Mutating a Minibinder against MarR

Target, the multiple antibiotic resistance protein MarR from Eubacteriales: MNDFDNSLGYLLNIAAAINKNALFSVLAPYEITPEQFTLLTKIYTSSNGKTQRQLANETYKDEANTTRILKKLELKGYVEKLPGTKDKRNNFVFITEKGMGLIKILKPLVTDYRKSILKNLSEEEIKNMKAILKKLIEN

Starting binder, a 75-residue minibinder: EEEEEEGEEEEEEQEEEETKAKIKRILARYQARLARLQRRERRRGGHHDEEEESDEEEIRALRASIAFLRRMLAQ

Predicted structure:
Amino acid sequence: MNDFDNSLGYLLNIAAAINKNALFSVLAPYEITPEQFTLLTKIYTSSNGKTQRQLANETYKDEANTTRILKKLELKGYVEKLPGTKDKRNNFVFITEKGMGLIKILKPLVTDYRKSILKNLSEEEIKNMKAILKKLIEN
Amino acid sequence: EEEEEEGEEEEEEQEEEETKAKIKRILARYQARLARLQRRERRRGGHHDEEEESDEEEIRALRASIAFLRRMLAQ
Repeated sequence: MNDFDNSLGYLLNIAAAINKNALFSVLAPYEITPEQFTLLTKIYTSSNGKTQRQLANETYKDEANTTRILKKLELKGYVEKLPGTKDKRNNFVFITEKGMGLIKILKPLVTDYRKSILKNLSEEEIKNMKAILKKLIEN
Repeated sequence: EEEEEEGEEEEEEQEEEETKAKIKRILARYQARLARLQRRERRRGGHHDEEEESDEEEIRALRASIAFLRRMLAQ
């Protein structure tokens, strides 16, 4: 048995890649990437009006990557940025009505597709996995 | 770094007026959305269900965002 193949870091990376690839096919007709969809959804559901730093801390823990994703969303008209009054490098991010419209279309499609890729897991396994992952995500 | 800060200050004066205009547009959109949600909530008669609970969460978030935007304008 190979310790690397059972390592938590390896397993997490592979599972994330599988989940991202599954999202890609659903999102491709709408010209939005899994990362763009994830960040836009986070903004829509709980983080509207947050700074770029706050959004990075709540999602990917990578400010540079978050900035690149937000720039793409802004260019597509899904979000708007407002500069901070005290720290002008911190931008506050707001979803547009175009962005809200996209999320309303995509959320049910992604939900349906995610059910299909999780079909080999019991409801209990999914529940336990979510609880464990939330602990890992929360600092 | 000094050249970037001087350019940022000049851009700040120009961008401050644009920022206030953006804040006002976002504020107006959020206020209109809040009003629509509040009208829907009154028409439903206040019975608690999943749709009303989702609206209540959005209303709370909109109120917080509106308050924040108003503070930004007051500066």

The site spans target strands (Glu80, Leu82, Pro83, Phe92, Phe94, Ile95), helices (Tyr44, Glu97, Met100, Lys104, Lys107) and loops (Ser47, Asn48, Gly49, Thr85, Lys88). All structures and binding changes here are computed, and none is measured in a laboratory. Each step mutates the incumbent, the best binder so far.

Step 1. Problem: The starting binder has no reliable pose, so its contacts are unknown. Is predicted binding tighter or looser with tyrosine in place of Thr19 and asparagine in place of Ile26 (helix 1), and threonine in place of Met72 (helix 2)? Solution: Looser. The pose remains uncertain, so contacts offer no explanation. The starting binder stays.

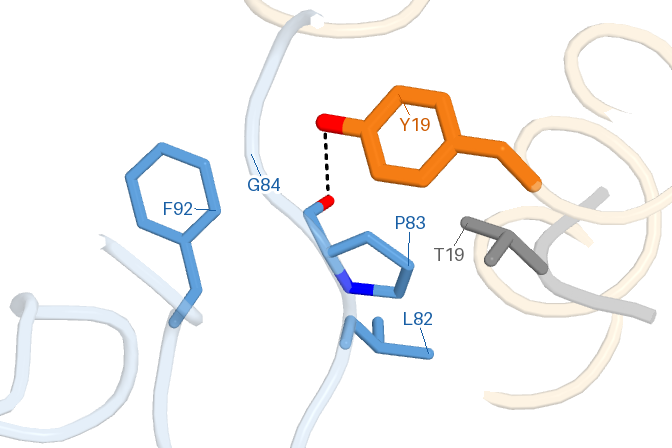
Tyrosine (orange) in place of binder Thr19 (gray), with target Leu82, Pro83 and Phe92 (blue). Each close-up shows one of several predicted models, with close polar atoms joined by dashes; the text follows the consensus of the predictions, so the two can differ.

Step 2. Problem: Helix 2, still without known contacts, takes threonine in place of Ala61 and histidine in place of Ser65. Is the pair predicted to be affinity-enhancing, affinity-reducing or affinity-neutral? Solution: Affinity-enhancing, and both are kept. A credible pose appears, with Thr61 against target Tyr44 and His65 hydrogen-bonded to the backbone of target Ser46. The larger side chains may together anchor helix 2.

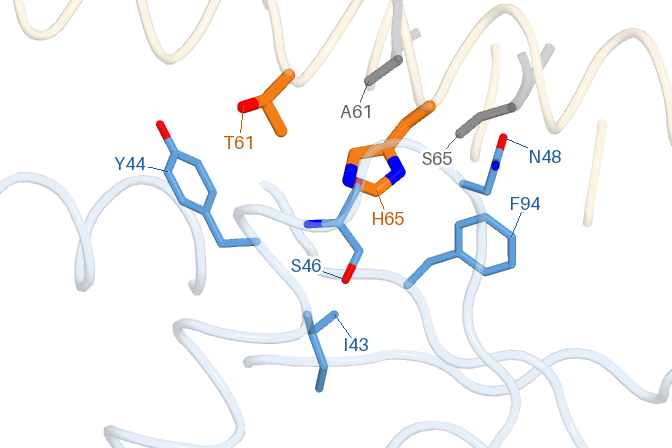
Histidine at binder position 65 and threonine at 61, with target Tyr44, Ser46 and Asn48.

Step 3. Problem: In helix 1, Glu12 grazes target Lys88. Tyr30 lies on target Phe94 and Met100 and hydrogen-bonds to the Ile95 backbone. Arg33 pairs with target Glu97 and touches Met100, near the like charge of Lys104. With aspartate in place of Glu12 and threonine in place of both Tyr30 and Arg33, is this predicted to be a poorer binder? Solution: Yes, a poorer one, and the incumbent stands. The pose becomes uncertain, perhaps because threonines cannot reach as far as the residues they replace.

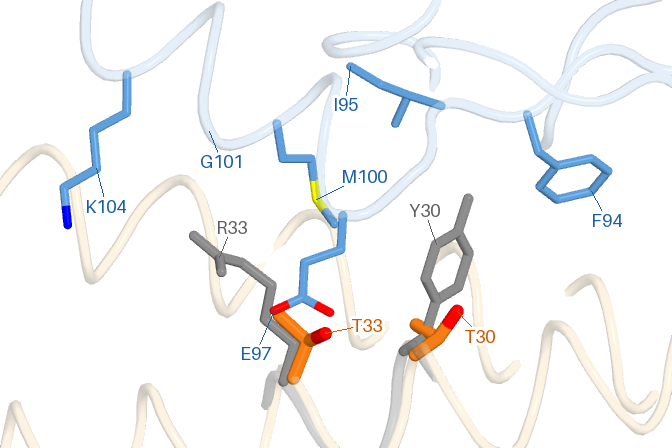
Threonines at binder positions 30 and 33, with target Phe94, Glu97 and Met100.

Step 4. Problem: Glu12 skims target Lys88, while helix 2 sets Leu62 on target Met100 and Leu69 on target Phe94. True or false: isoleucine in place of Glu12, phenylalanine in place of Leu62 and tyrosine in place of Leu69 change predicted binding very little. Solution: False; it deteriorates sharply, and the set is dropped. No dependable pose remains. The rings may crowd spaces that fit leucine.

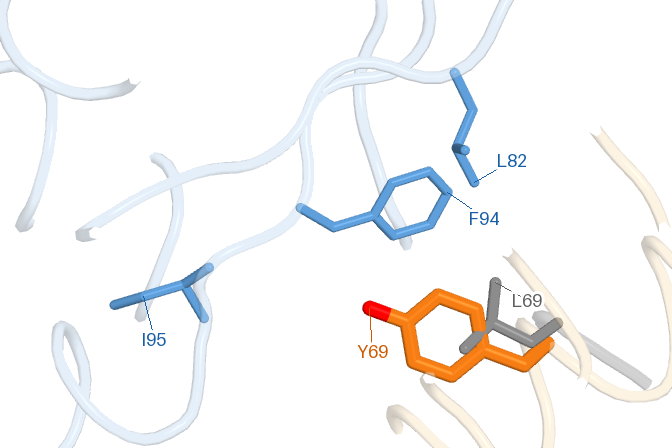
Tyrosine at binder position 69, with target Leu82, Phe94 and Ile95.

Step 5. Problem: Lys22 of helix 1 touches target Leu82 and hydrogen-bonds to the Lys81 backbone; Tyr30 and Leu69 share target Phe94. Is modelled binding tighter or looser with glutamine in place of Lys22, glutamate in place of Tyr30 and alanine in place of Leu69? Solution: Much looser, so none is kept. The pose is unresolved, plausibly because Phe94 loses two hydrophobic partners at once.

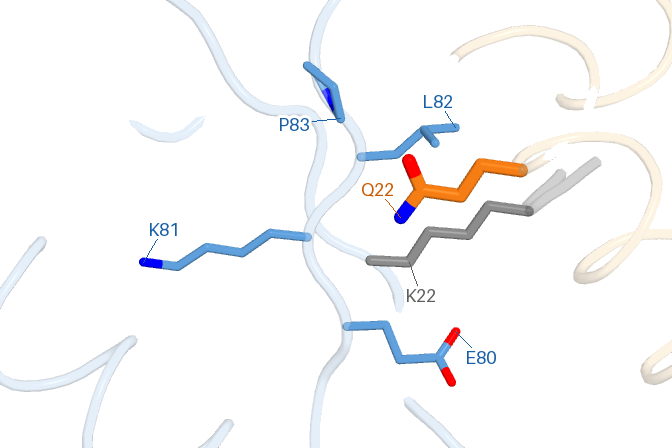
Glutamine at binder position 22, with target Glu80, Lys81 and Leu82.

Step 6. Problem: Phe68 of helix 2 rests on target Asn48, Gly49, Phe92 and Phe94. Categorise alanine in place of Phe68 by its predicted effect on affinity. Solution: Affinity-enhancing, so it joins the incumbent. Ala68 makes no lasting contact, but helix 1 readjusts: Glu16 reaches target Thr85, Ile26 reaches Phe94, and Tyr30 trades Phe94 for a hydrogen bond to Asn48. Binder Lys22 loses its hydrogen bond, and Ile23 its packing on target Leu82. This lone mutation earns the credit; the bulky ring may have hindered the seating of the helices.

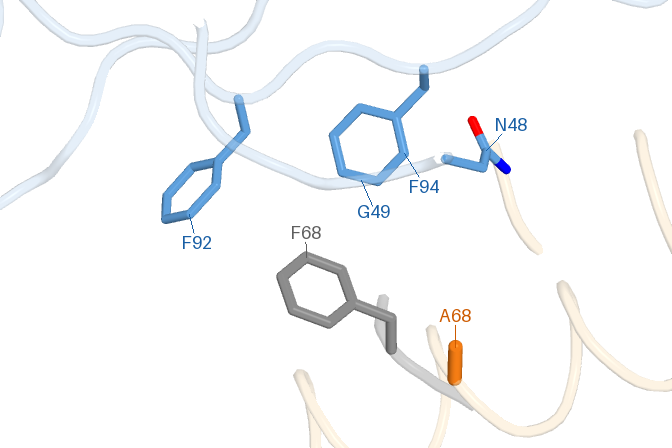
Alanine at binder position 68, with target Asn48, Phe92 and Phe94.

Step 7. Problem: Lys22 touches target Leu82; in helix 2, Ser54 brushes target Lys104 and Met72 covers target Phe92 and Phe94. Suppose tyrosine stands in place of Lys22, asparagine in place of Ser54 and glutamine in place of Met72. Is a poorer binder expected? Solution: Yes, far poorer, and the incumbent holds. No trustworthy pose emerges. A polar amide may be a bad partner for the two aromatic rings.

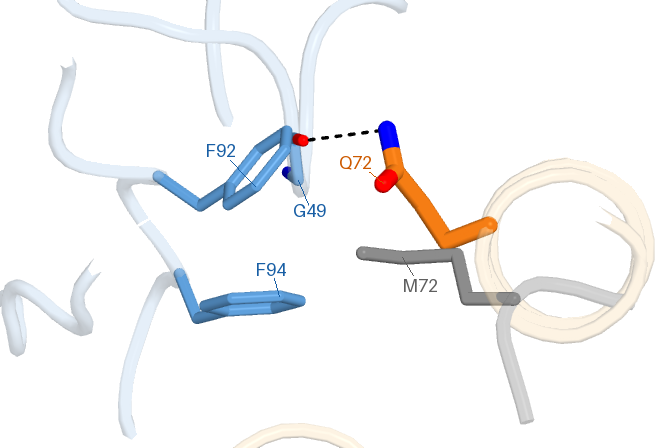
Glutamine at binder position 72, with target Phe92 and Phe94.

Step 8. Problem: Arg29 of helix 1 forms a salt bridge with target Glu80, and Met72 lies on the same two phenylalanines. True or false: glutamate in place of Arg29 and phenylalanine in place of Met72 barely alter predicted binding. Solution: False; it deteriorates, and both are discarded. The pose shifts. Glu29 meets target Glu97, and Phe72 adds target Leu82, while binder Ile26 leaves Leu82 and Phe94. The lost salt bridge or the bulkier ring could be responsible.

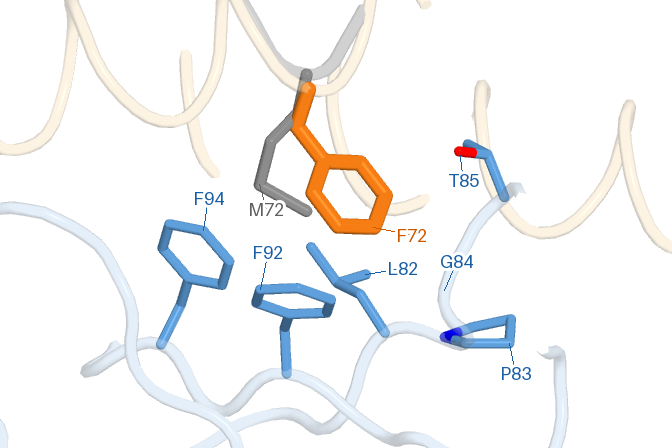
Phenylalanine at binder position 72, with target Leu82, Phe92 and Phe94 and the old binder overlaid on the new pose.

Step 9. Problem: Ile26 touches target Glu80, Leu82 and Phe94. Ala64 of helix 2 has no stable partner, and His65 touches target Asn48 and hydrogen-bonds to the Tyr44 backbone. Is computed binding tighter or looser with leucine in place of Ile26, glycine in place of Ala64 and asparagine in place of His65? Solution: Tighter, and all three carry forward. In a shifted pose, Leu26, Asn65 and Tyr30 converge on target Phe94, while Gly64 skims target Ser47 and Asn48. Smaller residues facing that loop may allow a closer fit around Phe94.

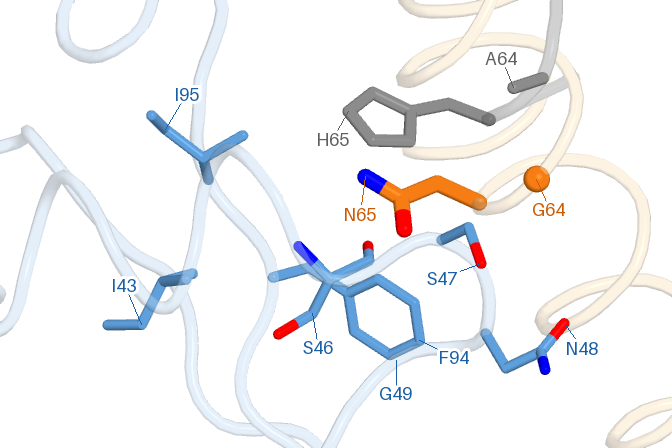
Asparagine at binder position 65 and glycine at 64, with target Ser47, Asn48 and Phe94.

Step 10. Problem: In helix 2, Glu58 pairs with target Lys104, touches Met100 and hydrogen-bonds through its backbone to Tyr44. Arg71 grazes target Asn48. Met72 covers target Phe92 and Phe94, its backbone bonded to Thr85. How does the prediction categorise histidine in place of Glu58, glutamine in place of Arg71 and leucine in place of Met72? Solution: Strongly affinity-reducing, so none survives. His58 packs and hydrogen-bonds with Tyr44, Gln71 has no regular partner, and Leu72 keeps both rings without the Thr85 bond. Target Lys104 loses its salt bridges to binder positions 55 and 58, which may contribute.

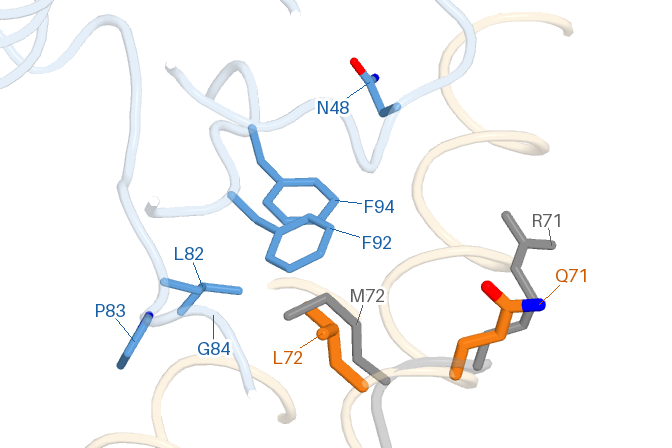
Leucine at binder position 72 and glutamine at 71, with target Asn48, Phe92 and Phe94.

Step 11. Problem: Glu51 of helix 2 has no consistent contact; Glu58 meets target Tyr44, Met100 and Lys104. Would aspartate in place of Glu51 and histidine in place of Glu58 make a poorer binder in the model? Solution: Yes, and the incumbent remains. His58 bonds to Tyr44 and packs against it and Met100. Asp51 pairs with target Lys104, perhaps not making up for the bridges lost from binder Asp55 and Glu58.

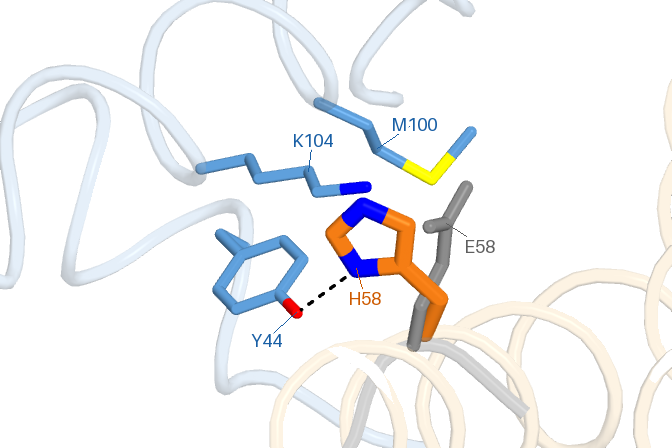
Histidine at binder position 58, with target Tyr44, Met100 and Lys104.

Step 12. Problem: Ser54 brushes target Tyr44 and Lys104, Thr61 packs on Tyr44 and bonds to its backbone, and Met72 meets target Phe92, Phe94 and Thr85. True or false: alanine in place of Ser54, serine in place of Thr61 and leucine in place of Met72 leave expected binding nearly unchanged. Solution: False; it weakens, and the trio is set aside. Apart from Leu72 lacking the Thr85 bond and binder Asn65 gaining target Ser47, the contacts persist and explain little.

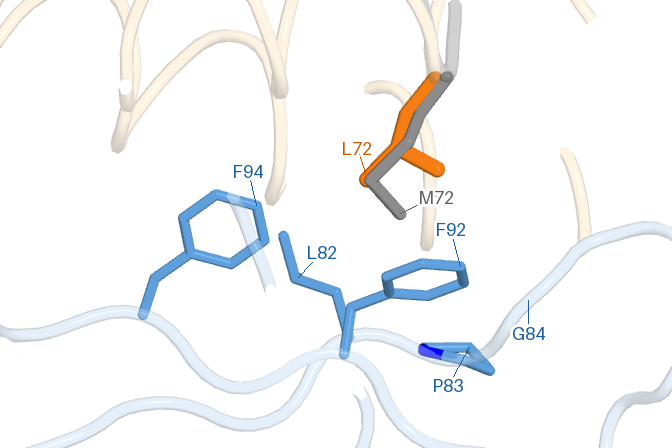
Leucine at binder position 72, with target Leu82, Phe92 and Phe94.

Step 13. Problem: Glu12 lightly touches target Lys88, Tyr30 engages target Phe94, Ile95 and Met100, and Glu58 meets target Tyr44, Met100 and Lys104. Is predicted binding tighter or looser with lysine in place of Glu12, glutamate in place of Tyr30 and phenylalanine in place of Glu58? Solution: Far looser, leaving the incumbent unchanged. The binder cannot be placed reliably. As in step 5, a charge at position 30 probably suits the hydrophobic patch badly.

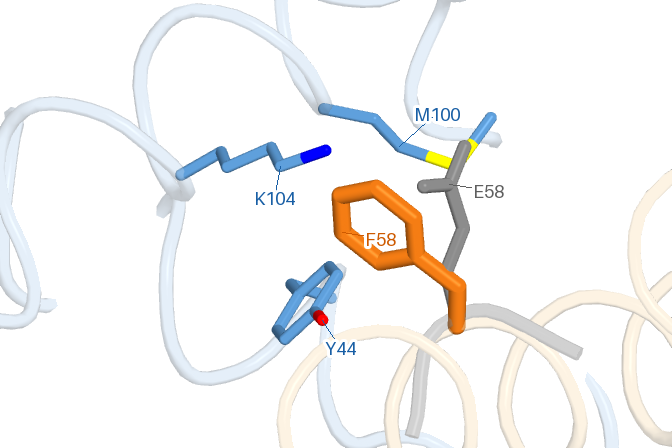
Phenylalanine at binder position 58, with target Tyr44, Met100 and Lys104.

Step 14. Problem: Tyr30 holds those same contacts, and Ala68 now touches target Asn48 and Phe94. Categorise the computed effect of aspartate in place of Tyr30 with valine in place of Ala68. Solution: Strongly affinity-reducing; neither is retained. Val68 adds target Phe92, but Asp30 finds no steady partner, and binder Leu26 and Met72 slip from target Phe94 to Leu82. The missing tyrosine is a likely cause, though added bulk at 68 may also matter.

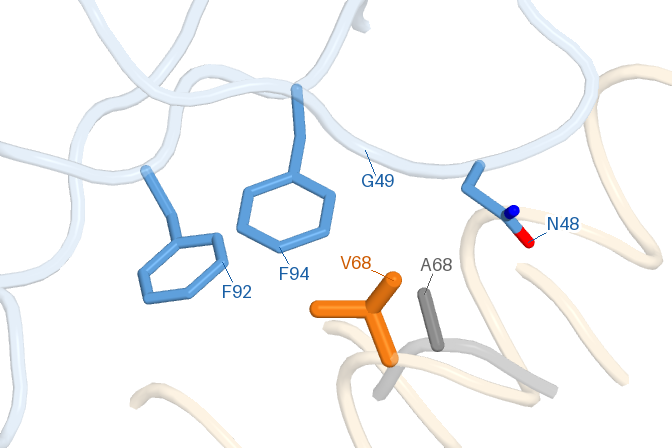
Valine at binder position 68, with target Asn48, Phe92 and Phe94.

Step 15. Problem: Glu57 of helix 2 touches target Tyr44 and pairs with Lys107, Gly64 skims target Ser47 and Asn48, and Asn65 rests on target Phe94. Suppose lysine stands in place of Glu57, serine in place of Gly64 and leucine in place of Asn65. Is the predicted binder poorer? Solution: Yes, so the incumbent continues. Lys57 faces the like-charged Lys107. Ser64 and Leu65 press on Ser47, while binder Glu58 and Thr61 lose their hydrogen bonds to target Tyr44. Extra bulk at the loop may pry helix 2 away.

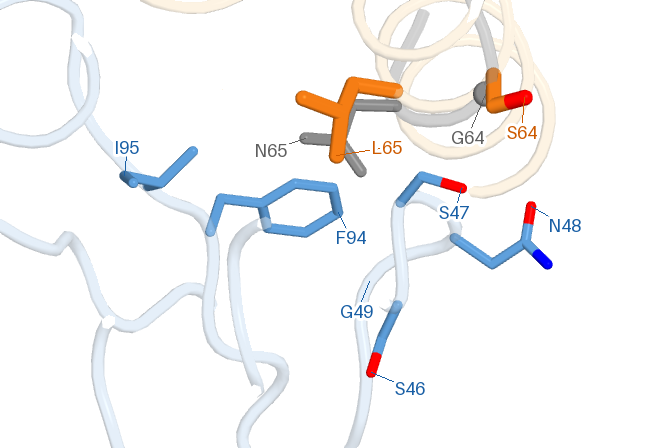
Leucine at binder position 65 and serine at 64, with target Ser47, Asn48 and Phe94.

Step 16. Problem: Ile23 of helix 1 grazes target Leu82 and Thr85, Arg33 pairs with target Glu97 near Lys104, and Glu58 meets target Tyr44, Met100 and Lys104. True or false: tyrosine in place of Ile23 and histidine in place of both Arg33 and Glu58 change modelled binding very little. Solution: False; it improves, and all three are adopted. Tyr23 covers Leu82 and Thr85 and bonds to the target Pro83 backbone. His33 packs on Glu97 and Met100 without repelling Lys104, which now pairs with binder Glu51. His58 packs and hydrogen-bonds with both Tyr44 and Met100. Since His58 also appears in steps 10 and 11, the gain probably depends on its companions.

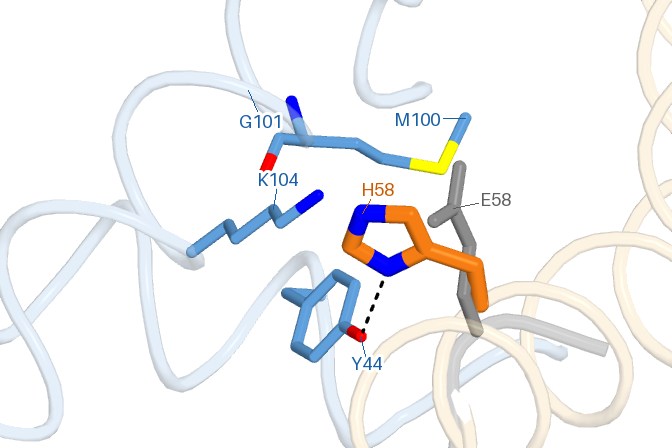
Histidine at binder position 58, with target Tyr44, Met100, Gly101 and Lys104.

Step 17. Problem: Thr19 touches target Pro83 and Thr85, and Glu57 pairs with target Lys107. Asn65 packs on target Ser47 and Phe94 and bonds to the Ser47 and Asn48 backbones. Is expected binding tighter or looser with leucine in place of Thr19, tyrosine in place of Glu57 and threonine in place of Asn65? Solution: Much looser, and the set is rejected. Leu19 keeps its partners, Tyr57 only brushes target Tyr44, and Thr65 still meets Asn48 and Phe94 but releases Ser47. A weaker hold on the loop may contribute, along with lost salt bridges to target Lys104 and Lys107.

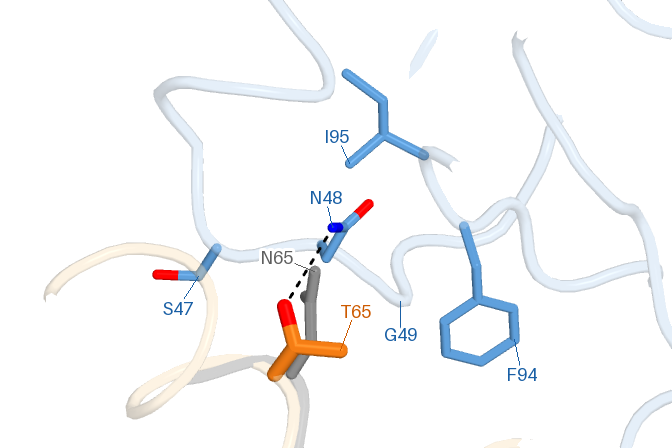
Threonine at binder position 65, with target Ser47, Asn48 and Phe94.

Step 18. Problem: Glu15 of helix 1 pairs with target Lys88, and Glu57 with target Lys107. Categorise arginine in place of Glu15 with lysine in place of Glu57 for predicted affinity. Solution: Affinity-neutral, so the incumbent stays. Arg15 sits near the like-charged Lys88, and Lys57 merely grazes target Tyr44. Both salt bridges vanish, suggesting that these pairs contribute little, perhaps because water screens them.

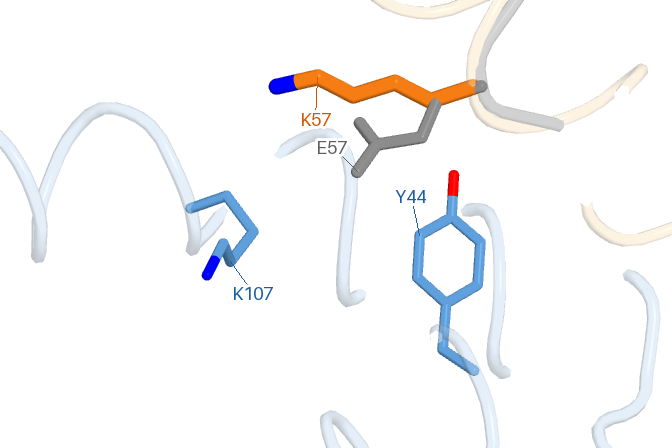
Lysine at binder position 57, with target Tyr44 and Lys107.

Step 19. Problem: Lys22 touches target Leu82, Arg29 pairs with target Glu80, and Arg71 skims target Asn48. Would aspartate in place of Lys22, phenylalanine in place of Arg29 and glutamine in place of Arg71 give a poorer binder by prediction? Solution: Yes, much poorer, and none is kept. Phe29 lies on target Thr96, Glu97 and Met100, and Gln71 has no lasting contact. Asp22 stays on Leu82 but brings negative charge near target Glu80. That repulsion may contribute, even though binder Arg25 takes over the salt bridge.

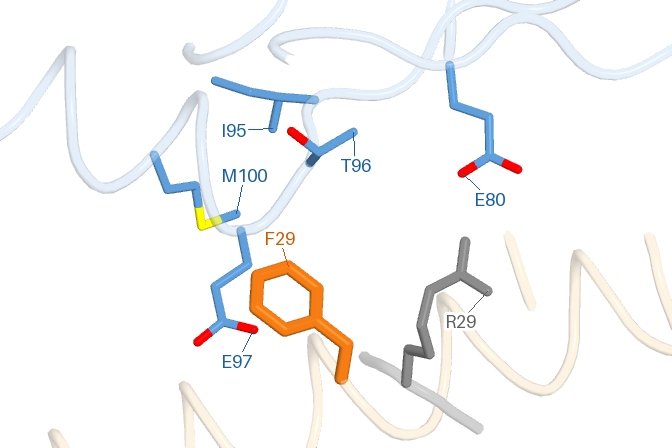
Phenylalanine at binder position 29, with target Glu80, Thr96, Glu97 and Met100.

The best design comes from step 16, with a confidently modelled interface and far better predicted binding than the start: EEEEEEGEEEEEEQEEEETKAKYKRLLARYQAHLARLQRRERRRGGHHDEEEESDEEHIRTLRGNIAALRRMLAQ

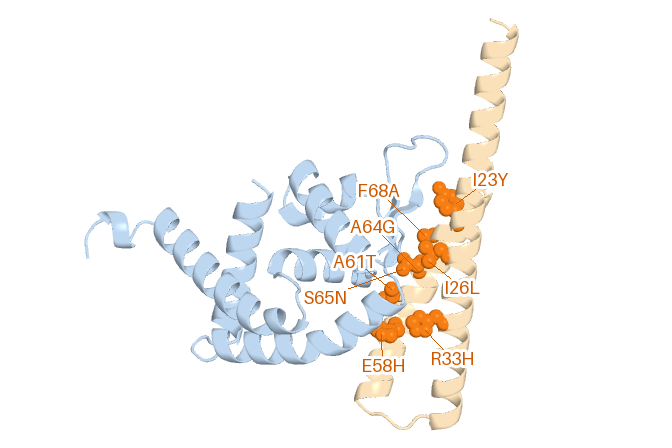
The final complex, with the target pale blue, the binder pale orange and side chains that differ from the start as orange spheres.

The predictions favor a hydrophobic centre over target Phe92, Phe94 and Met100, supplied by binder Leu26, Tyr30, Leu62, Leu69 and Met72. Tyr30 also hydrogen-bonds to the target Ile95 backbone. Every step replacing Tyr30 or Met72 lowers predicted binding, though always alongside other mutations.

Facing the target's Ser47 to Gly49 loop, they favor compact binder residues: Gly64, a hydrogen-bonding Asn65 and Ala68, whose advantage over phenylalanine is the only isolated result. On the flanks, they favor side chains that both pack and hydrogen-bond: Thr61 at target Tyr44, and Tyr23 at target Leu82 to Thr85, together with His33 and His58 around target Met100.

They argue against short or acidic residues at binder position 30, a large ring at 68 and, more tentatively, rings at 62 and 69 or loss of the positive charges near target Glu80. Salt bridges to target Lys88 and Lys107 appear dispensable.